# An antibody Fv against a Lachnospiraceae acetyltransferase

## The starting interface

The starting design is an antibody Fv that sits across a helix and a neighbouring strand of a GNAT family acetyltransferase from unclassified Lachnospiraceae. All structures and binding effects described here are computed, and none has been measured.

Target sequence: MTKREDLLSLGFYERSPYTGSDGQMRYRIAKEEDKEAGTKELVCTIWPGPYSFDHTDDTQKITFRADFSEDGMNEIITWLNQKSDDYQDNPAYGIHD

Starting design: VH: QVQLVESGGGVVQPGRSLRLSCAASGFTLSNYNMHWVRQAPGKGLEWVAVILKVWGKTYYTDSVKGRFTISRDNSKNTLYLQMNTLRAEDTAVYYCARGNGGDSRKGDGDLAVWGKGTTVTVSS VL: DIQMTQSPSSLSASVGDRVTITCRASQSVEFFLNWYQQKPGKAPKLLIYAAKNLESGVPSRFSGSGSGTDFTLTISSLQPEDFATYYCQQVLKYPLTFGGGTKVEIK

The predicted pose of the binder on its target:
Amino acid sequence: MTKREDLLSLGFYERSPYTGSDGQMRYRIAKEEDKEAGTKELVCTIWPGPYSFDHTDDTQKITFRADFSEDGMNEIITWLNQKSDDYQDNPAYGIHD
Amino acid sequence: QVQLVESGGGVVQPGRSLRLSCAASGFTLSNYNMHWVRQAPGKGLEWVAVILKVWGKTYYTDSVKGRFTISRDNSKNTLYLQMNTLRAEDTAVYYCARGNGGDSRKGDGDLAVWGKGTTVTVSS
Amino acid sequence: DIQMTQSPSSLSASVGDRVTITCRASQSVEFFLNWYQQKPGKAPKLLIYAAKNLESGVPSRFSGSGSGTDFTLTISSLQPEDFATYYCQQVLKYPLTFGGGTKVEIK
Repeated sequence: MTKREDLLSLGFYERSPYTGSDGQMRYRIAKEEDKEAGTKELVCTIWPGPYSFDHTDDTQKITFRADFSEDGMNEIITWLNQKSDDYQDNPAYGIHD
Repeated sequence: QVQLVESGGGVVQPGRSLRLSCAASGFTLSNYNMHWVRQAPGKGLEWVAVILKVWGKTYYTDSVKGRFTISRDNSKNTLYLQMNTLRAEDTAVYYCARGNGGDSRKGDGDLAVWGKGTTVTVSS
Repeated sequence: DIQMTQSPSSLSASVGDRVTITCRASQSVEFFLNWYQQKPGKAPKLLIYAAKNLESGVPSRFSGSGSGTDFTLTISSLQPEDFATYYCQQVLKYPLTFGGGTKVEIK
């Protein structure tokens, strides 16, 4: 389970993405701004691991977008916890051993 | 245009098997969680099964576990529901529906794309 | 399994009426609650996702509220095209159960 205290302040995300995990589920939270649309979002991406975001094929990734705010961060946490069980029993990990 | 088209429904006797197909167009099926939902005549909606984007992991409603198999063929961009040991209570219109797999501004907006449905009648 | 109870099972209303439909979950589903509209012979149409958010192209007279176990779909001024059956669905835990439906009929 991911909790708010496992994640960083909004000020951190103004400058840098953050990568974490919940067991076998990997996630990355980053700011995205679209100046044409006037939007500023937190974008959370999950993937099964074991590789980093940059070394994982995009077809293995799912994203969730929320407003750049504490409410948006709480929505991301709820979403991460909803997805968590789907990512814990990767059958490929047993094969790679 | 994003579209889902089911086929393979029909009239069958109890104990027989039937395979439903759901042809997807306008999107890559394997990038989304894909669902089957059914509706018995005059009744409400019942969620049946999902195949997830992540590893093709599957979940089923209890009444179909062990009898139904959801699968996909990515080369044909087609979702399937193999229905074995059919029972009278499986009589329904079967819909395929696209779930989450892409970007969303909020939550799992979930079953926004539905097929037209295909009718399965299980009777003696 | 999470059971979804809709109330009422049917209602009669006139054009222009405010209509309220409720959905209760047997345990918390947080914000993972969708609303659908279905007309006879047609596939369901998504109206509301994540409890409160209108799907694209859905008229603003539809609104959703609630979180946790108690949810409401409101139609602020019923139109002729709104006579249909409405379903809630929880999408937190498998199986992704629907409510029993609420049929909105012409009075």

Numbering is sequential along each chain. Binder residues carry a VH or VL label, and all others belong to the target.

VL lies against the helix at E75, T78, W79 and Q82. CDR-H2 covers the helix end at D86 and Y87, reaches N90 and P91 beyond it, and also meets T59 to I62. CDR-H3 touches the strand at R65 and the helix at K83. Each variant is compared with the parent, the best design so far, and its changes are carried forward only if it scores above that parent.

## CDR-H2 and the helix

The first variant is VH K57->H + VH G101->Y. The lysine hydrogen-bonds to the backbone of D85, while the glycine grazes K61 and I62. The pair scores level with the parent. Histidine bonds to the backbone of D86 and D89 and rests against P91, but tyrosine only brushes D58, and VH D103 packs less against R65. The gains and losses may cancel.

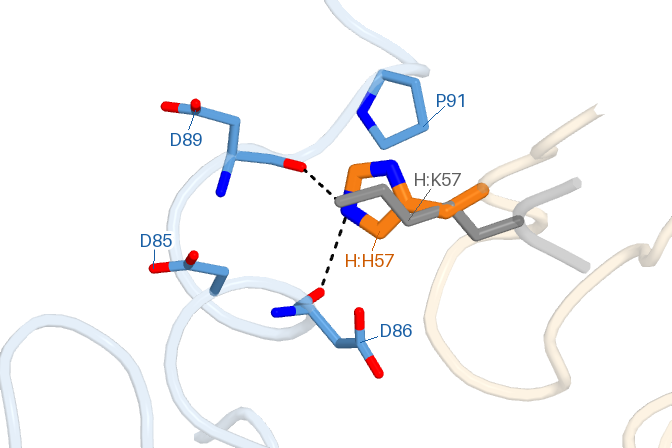
VH K57->H near D85, D86, D89 and P91, with the old side chain gray, the new one orange and target residues blue. In every panel, a dashed line is a polar contact in that particular model; the discussion ignores those that don't recur across predictions.

In VH N100->D + VL F31->K + VL F32->S, the asparagine has no steady target contact, VL F31 lies against E75, and VL F32 covers T78, W79 and Q82. Binding is predicted to weaken greatly, and the complex cannot be placed reliably. Stripping both rings from the helix is a plausible cause, although the new aspartate could contribute.

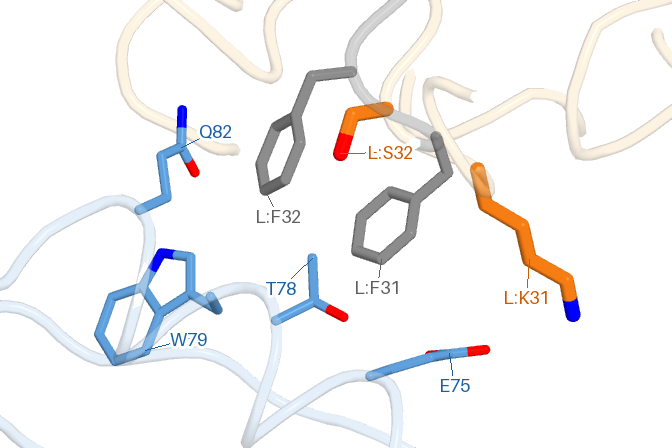
VL F31->K and VL F32->S beside E75, T78, W79 and Q82.

VH W55->I + VH G107->M + VL F32->N changes that second ring again, along with a glycine lacking steady contacts and a tryptophan that spans P48, Y87, D89, N90 and P91 and bonds to N90. This variant scores below the parent. Isoleucine loses D89, P91 and the hydrogen bond, while methionine and asparagine merely skim Q82. The salt bridge from VH D103 to R65 also goes. Smaller side chains probably cover the two aromatic sites less well.

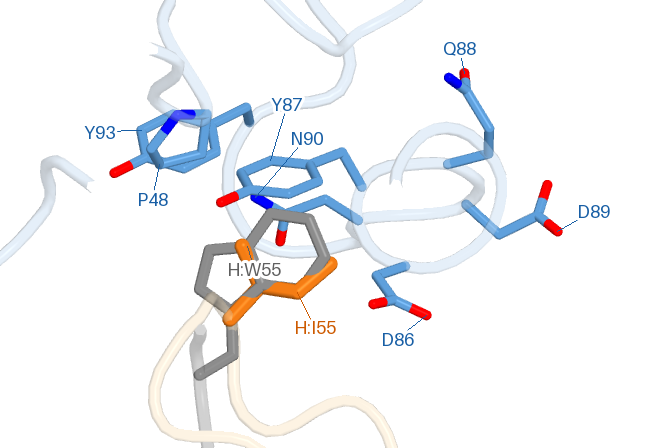
VH W55->I among P48, D86, Y87, D89 and N90.

Next, VH Y59->I + VH K106->L replaces a tyrosine hydrogen-bonded to D86 and a lysine that just reaches F64. The prediction is weaker binding, with no dependable placement. Isoleucine has no hydroxyl to offer the carboxylate, which may matter, but the two changes cannot be separated.

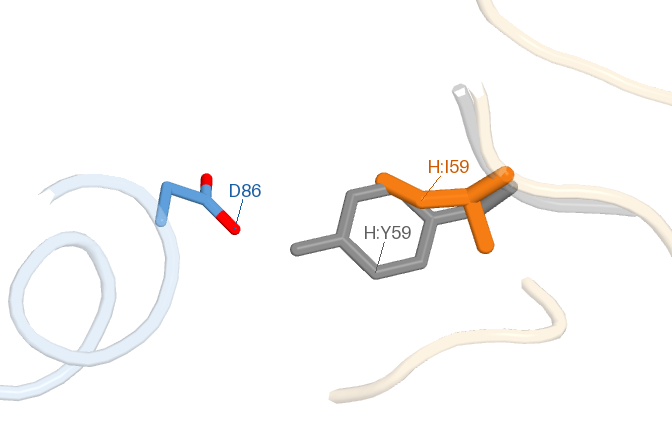
VH Y59->I beside D86, overlaid on the parent's pose.

## The strand and the patch around P91

VH S104 pairs backbone to backbone with R65, and VL L92 leans on Q82. With VH S104->Y + VL L92->Q, the score is essentially unchanged. The tyrosine still hydrogen-bonds to R65 through the main chain, and the glutamine trades packing for a backbone bond to Q82. Such bonds need no particular side chain, which may explain the tolerance.

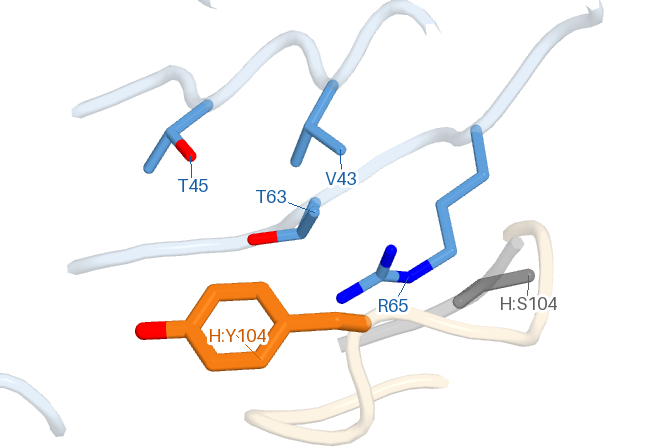
VH S104->Y near V43, T45, T63 and R65.

VH W55->Y + VL F31->M alters the ring over the P48 and P91 patch and the ring against E75. Predicted binding stays about the same. Tyrosine covers the same residues as tryptophan, bonding to the backbone of Y87 instead of to N90. Methionine keeps E75 and adds F64. Both replacements seem to preserve the nonpolar cover.

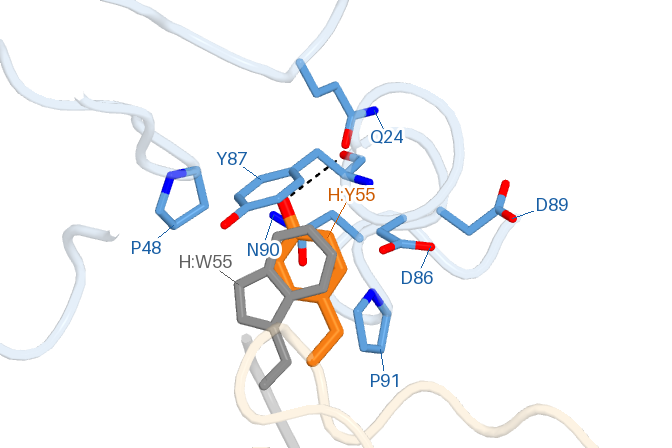
VH W55->Y with P48, Y87, D89, N90 and P91.

The variant VH K53->R + VH G107->F starts from a lysine that lies along T59 and I62 and bonds to the backbone of K61, plus the glycine with no steady partner. It is predicted to weaken binding. Arginine bonds to the backbone of T59 and K61, and phenylalanine meets F64 and W79, but VL L92 leaves Q82. These contacts do not readily explain the decline, though added bulk may strain CDR-H3.

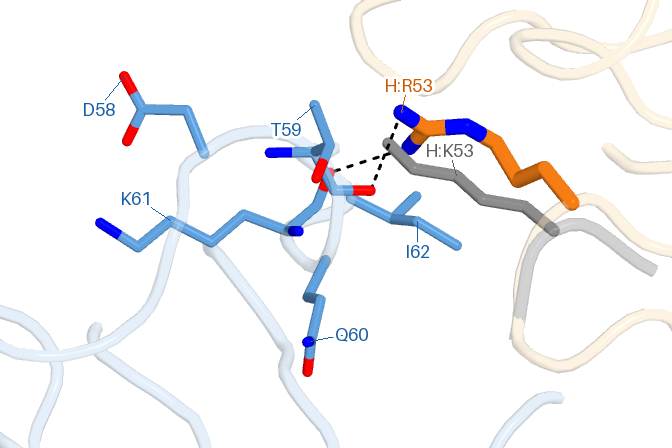
VH K53->R alongside T59, Q60, K61 and I62.

VH W55->Y + VH R105->Y repeats the tryptophan change and replaces an arginine that only glances off E41, R65, A66 and D67. The variant scores above the parent and takes its place. VH Y55 keeps most of the patch and the N90 bond. VH Y105 lies along R65, A66 and D67 and hydrogen-bonds to D67, while VH K106 gains F64 and backbone pairing with R65. Since VH W55->Y also appeared in a level variant, a better seated CDR-H3 is the likelier explanation.

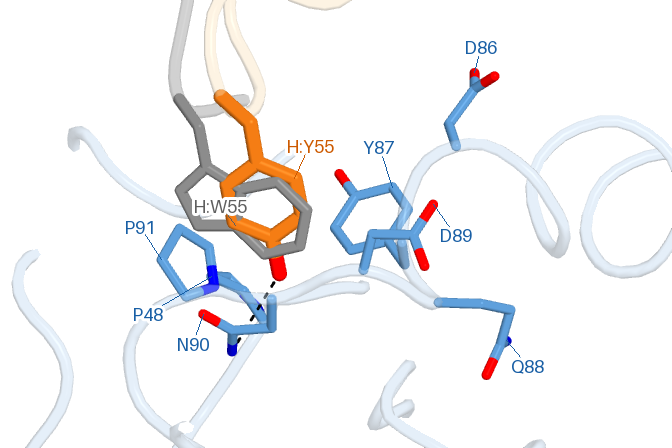
VH W55->Y near P48, D86, Y87, N90 and P91.

On this new parent, VH Y55->F + VH G101->D removes the hydroxyl from the ring bonded to N90 and changes a glycine that grazes K61. The score hardly moves. Phenylalanine covers the patch without the hydrogen bond, and aspartate forms a salt bridge with K83. Backbone pairing with T63 shifts from VH G102 to VH D103, which loses packing on the strand, perhaps offsetting the new bridge.

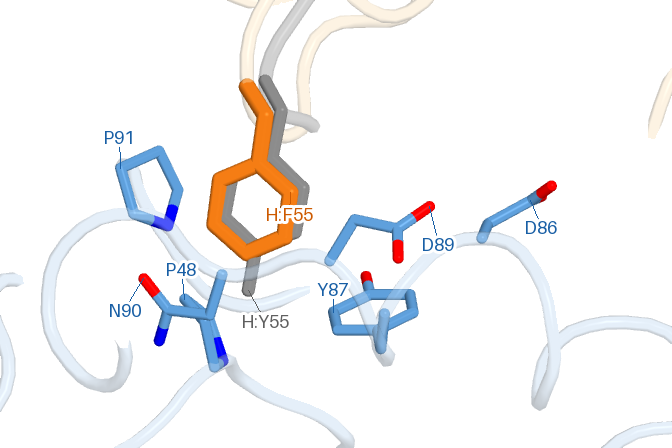
VH Y55->F among P48, Y87, D89, N90 and P91.

VH Y55->F + VH S104->D joins the same ring change to one at the serine, whose backbone now pairs with T63 and R65. This combination scores below the parent. Phenylalanine again covers its patch, but aspartate is left with a faint touch on T63. VH Y105 loses its D67 bond, and VH K106 loses F64. As a tyrosine here kept a bond to R65, aspartate's charge or backbone preferences, rather than size, probably disturb the pairing.

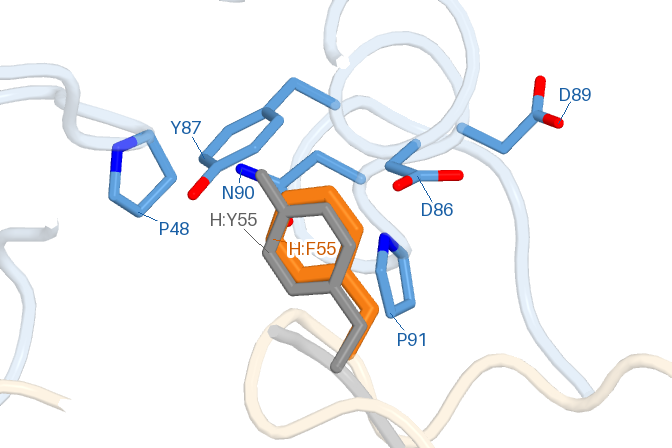
VH Y55->F facing P48, D86, Y87, N90 and P91.

## The helix face around W79 and Q82

VH K53->M + VH G102->L + VL F32->Y changes the lysine bonded to the backbone of T59 and K61, the glycine paired with T63, and the ring on T78 and W79. A large weakening is predicted, and no trustworthy pose emerges. Methionine cannot make the lysine's side-chain bonds, leucine may crowd the strand, and the added hydroxyl may fit poorly. Any of these could be responsible.

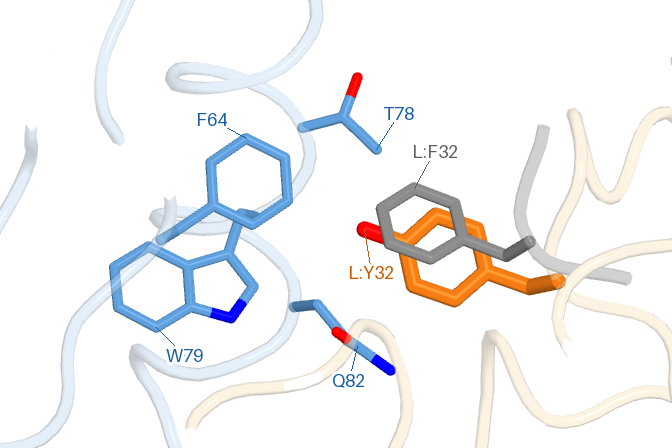
VL F32->Y near F64, T78, W79 and Q82.

VH Y59->W + VL F31->Y enlarges both the tyrosine bonded to D86 and the phenylalanine resting on F64 and E75. The result scores far below the parent, with the binding mode left uncertain. Tryptophan would move the hydrogen-bond donor, and tyrosine brings a polar tip to a site that accepted methionine. Aromatic character alone appears insufficient at one or both positions.

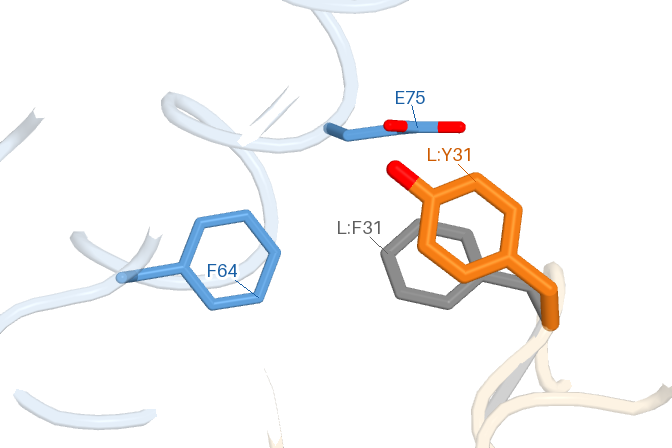
VL F31->Y beside F64 and E75, overlaid on the parent's pose.

In VH Y55->F + VL L92->Y, the ring bonded to N90 changes alongside a leucine that lies against Q82 and makes a backbone bond to it. The pair is predicted to strengthen binding and becomes the parent. Phenylalanine rests on P48, N90 and P91, and tyrosine keeps both interactions with Q82. The contacts leave the gain largely unexplained. Earlier variants with VH Y55->F brought no advance, so the broader side chain over Q82 is the more likely source.

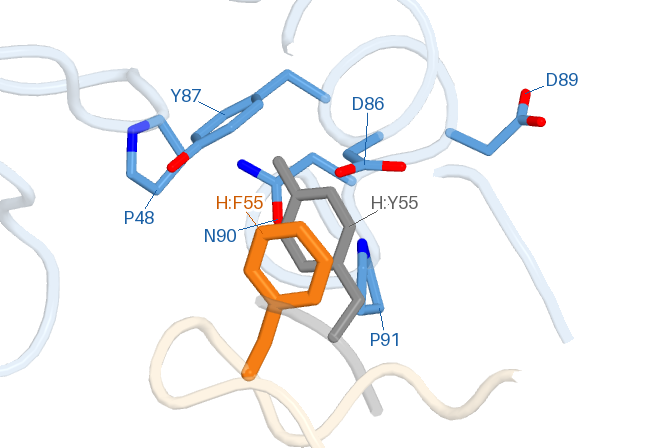
VH Y55->F with P48, Y87, N90 and P91.

## The acidic helix end and the strand edge

VH K106->S + VL V91->T + VL Y94->K replaces a lysine that contacts F64, pairs with the R65 backbone and forms a salt bridge with E75. The valine and tyrosine only brush Q82 and D86, respectively. This variant scores above the parent, and all three changes are kept. VH S106 makes a backbone bond to W79, as do VH G107 to K83 and VL T91 to Q82, while VL K94 forms a salt bridge with D86. A closer fit to the helix and charge matching at D86 probably outweigh the lost lysine contacts, though no change is tested alone.

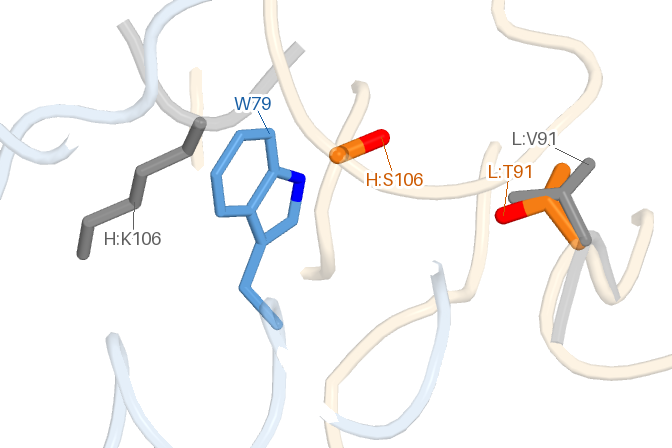
VH K106->S and VL V91->T, shown with W79.

VH K57->P + VH Y59->F + VL K94->D alters the partners of the acidic cluster. VH K57 bonds to the D85 backbone and bridges to D89, while VH Y59 and VL K94 both engage D86. Predicted binding weakens sharply, and the Fv finds no reliable position. The likely reason is that all three donors disappear while a negative charge arrives beside D86.

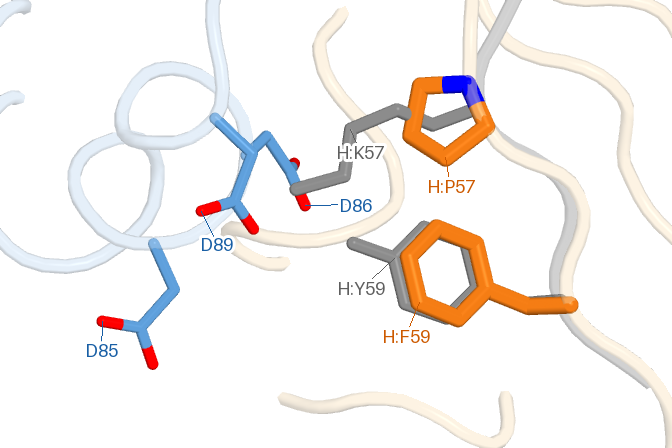
VH K57->P and VH Y59->F near D85, D86 and D89, overlaid on the parent's pose.

VH N31->H + VH D103->Y changes an asparagine against T59 and an aspartate that now only skims T63. The variant scores about even with the parent, which is retained. Histidine keeps T59 and tyrosine lies against R65, while VH V54 loses contact with D86. The exchange seems to add little overall.

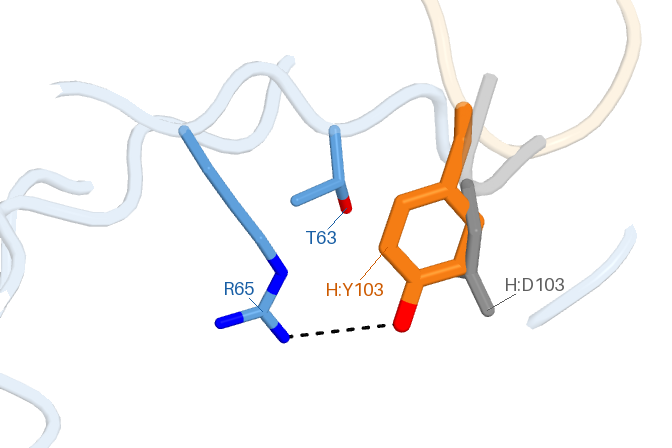
VH D103->Y beside T63 and R65.

## What the target favors

The best design carries VH W55->F + VH R105->Y + VH K106->S + VL V91->T + VL L92->Y + VL Y94->K. It scores far above the starting design, and its interface is predicted with confidence.

Final design: VH: QVQLVESGGGVVQPGRSLRLSCAASGFTLSNYNMHWVRQAPGKGLEWVAVILKVFGKTYYTDSVKGRFTISRDNSKNTLYLQMNTLRAEDTAVYYCARGNGGDSYSGDGDLAVWGKGTTVTVSS VL: DIQMTQSPSSLSASVGDRVTITCRASQSVEFFLNWYQQKPGKAPKLLIYAAKNLESGVPSRFSGSGSGTDFTLTISSLQPEDFATYYCQQTYKKPLTFGGGTKVEIK

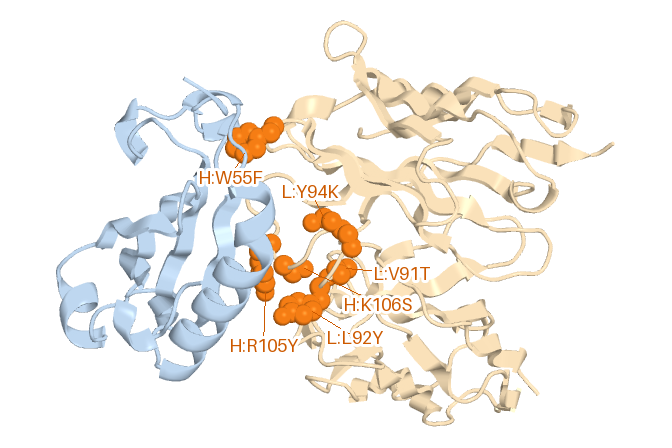
The final complex, with the target pale blue, the binder pale orange and side chains that differ from the start as orange spheres.

Because the changes came in groups, single-position preferences remain inferences. At the acidic helix end, the predictions favor hydrogen-bond donors and positive charge: VH Y59 and VL K94 for D86, and VH K57 for D85 and D89, where histidine also appears tolerated. The adjacent P48, Y87 and P91 patch suits an aromatic ring at VH 55, with no evident need for a hydrogen bond.

Along the helix, they favor nonpolar cover from phenylalanine or methionine at VL 31 and phenylalanine at VL 32, with VL Y92 and VL T91 at Q82. VH K53 anchors the backbone near T59 and K61. CDR-H3 does best with tyrosine at VH 105, which ends up against F64, and small residues at VH 102, 106 and 107 that let its backbone approach the strand and helix.

The predictions argue against negative charge at VL 94 or VH 104, bulk at VH 102 or 107, polar groups at VL 31 and 32, and replacing VH Y59. Extra contacts alone do not ensure a better score, so they are best added where the existing backbone bonds and the partners of D86 stay in place.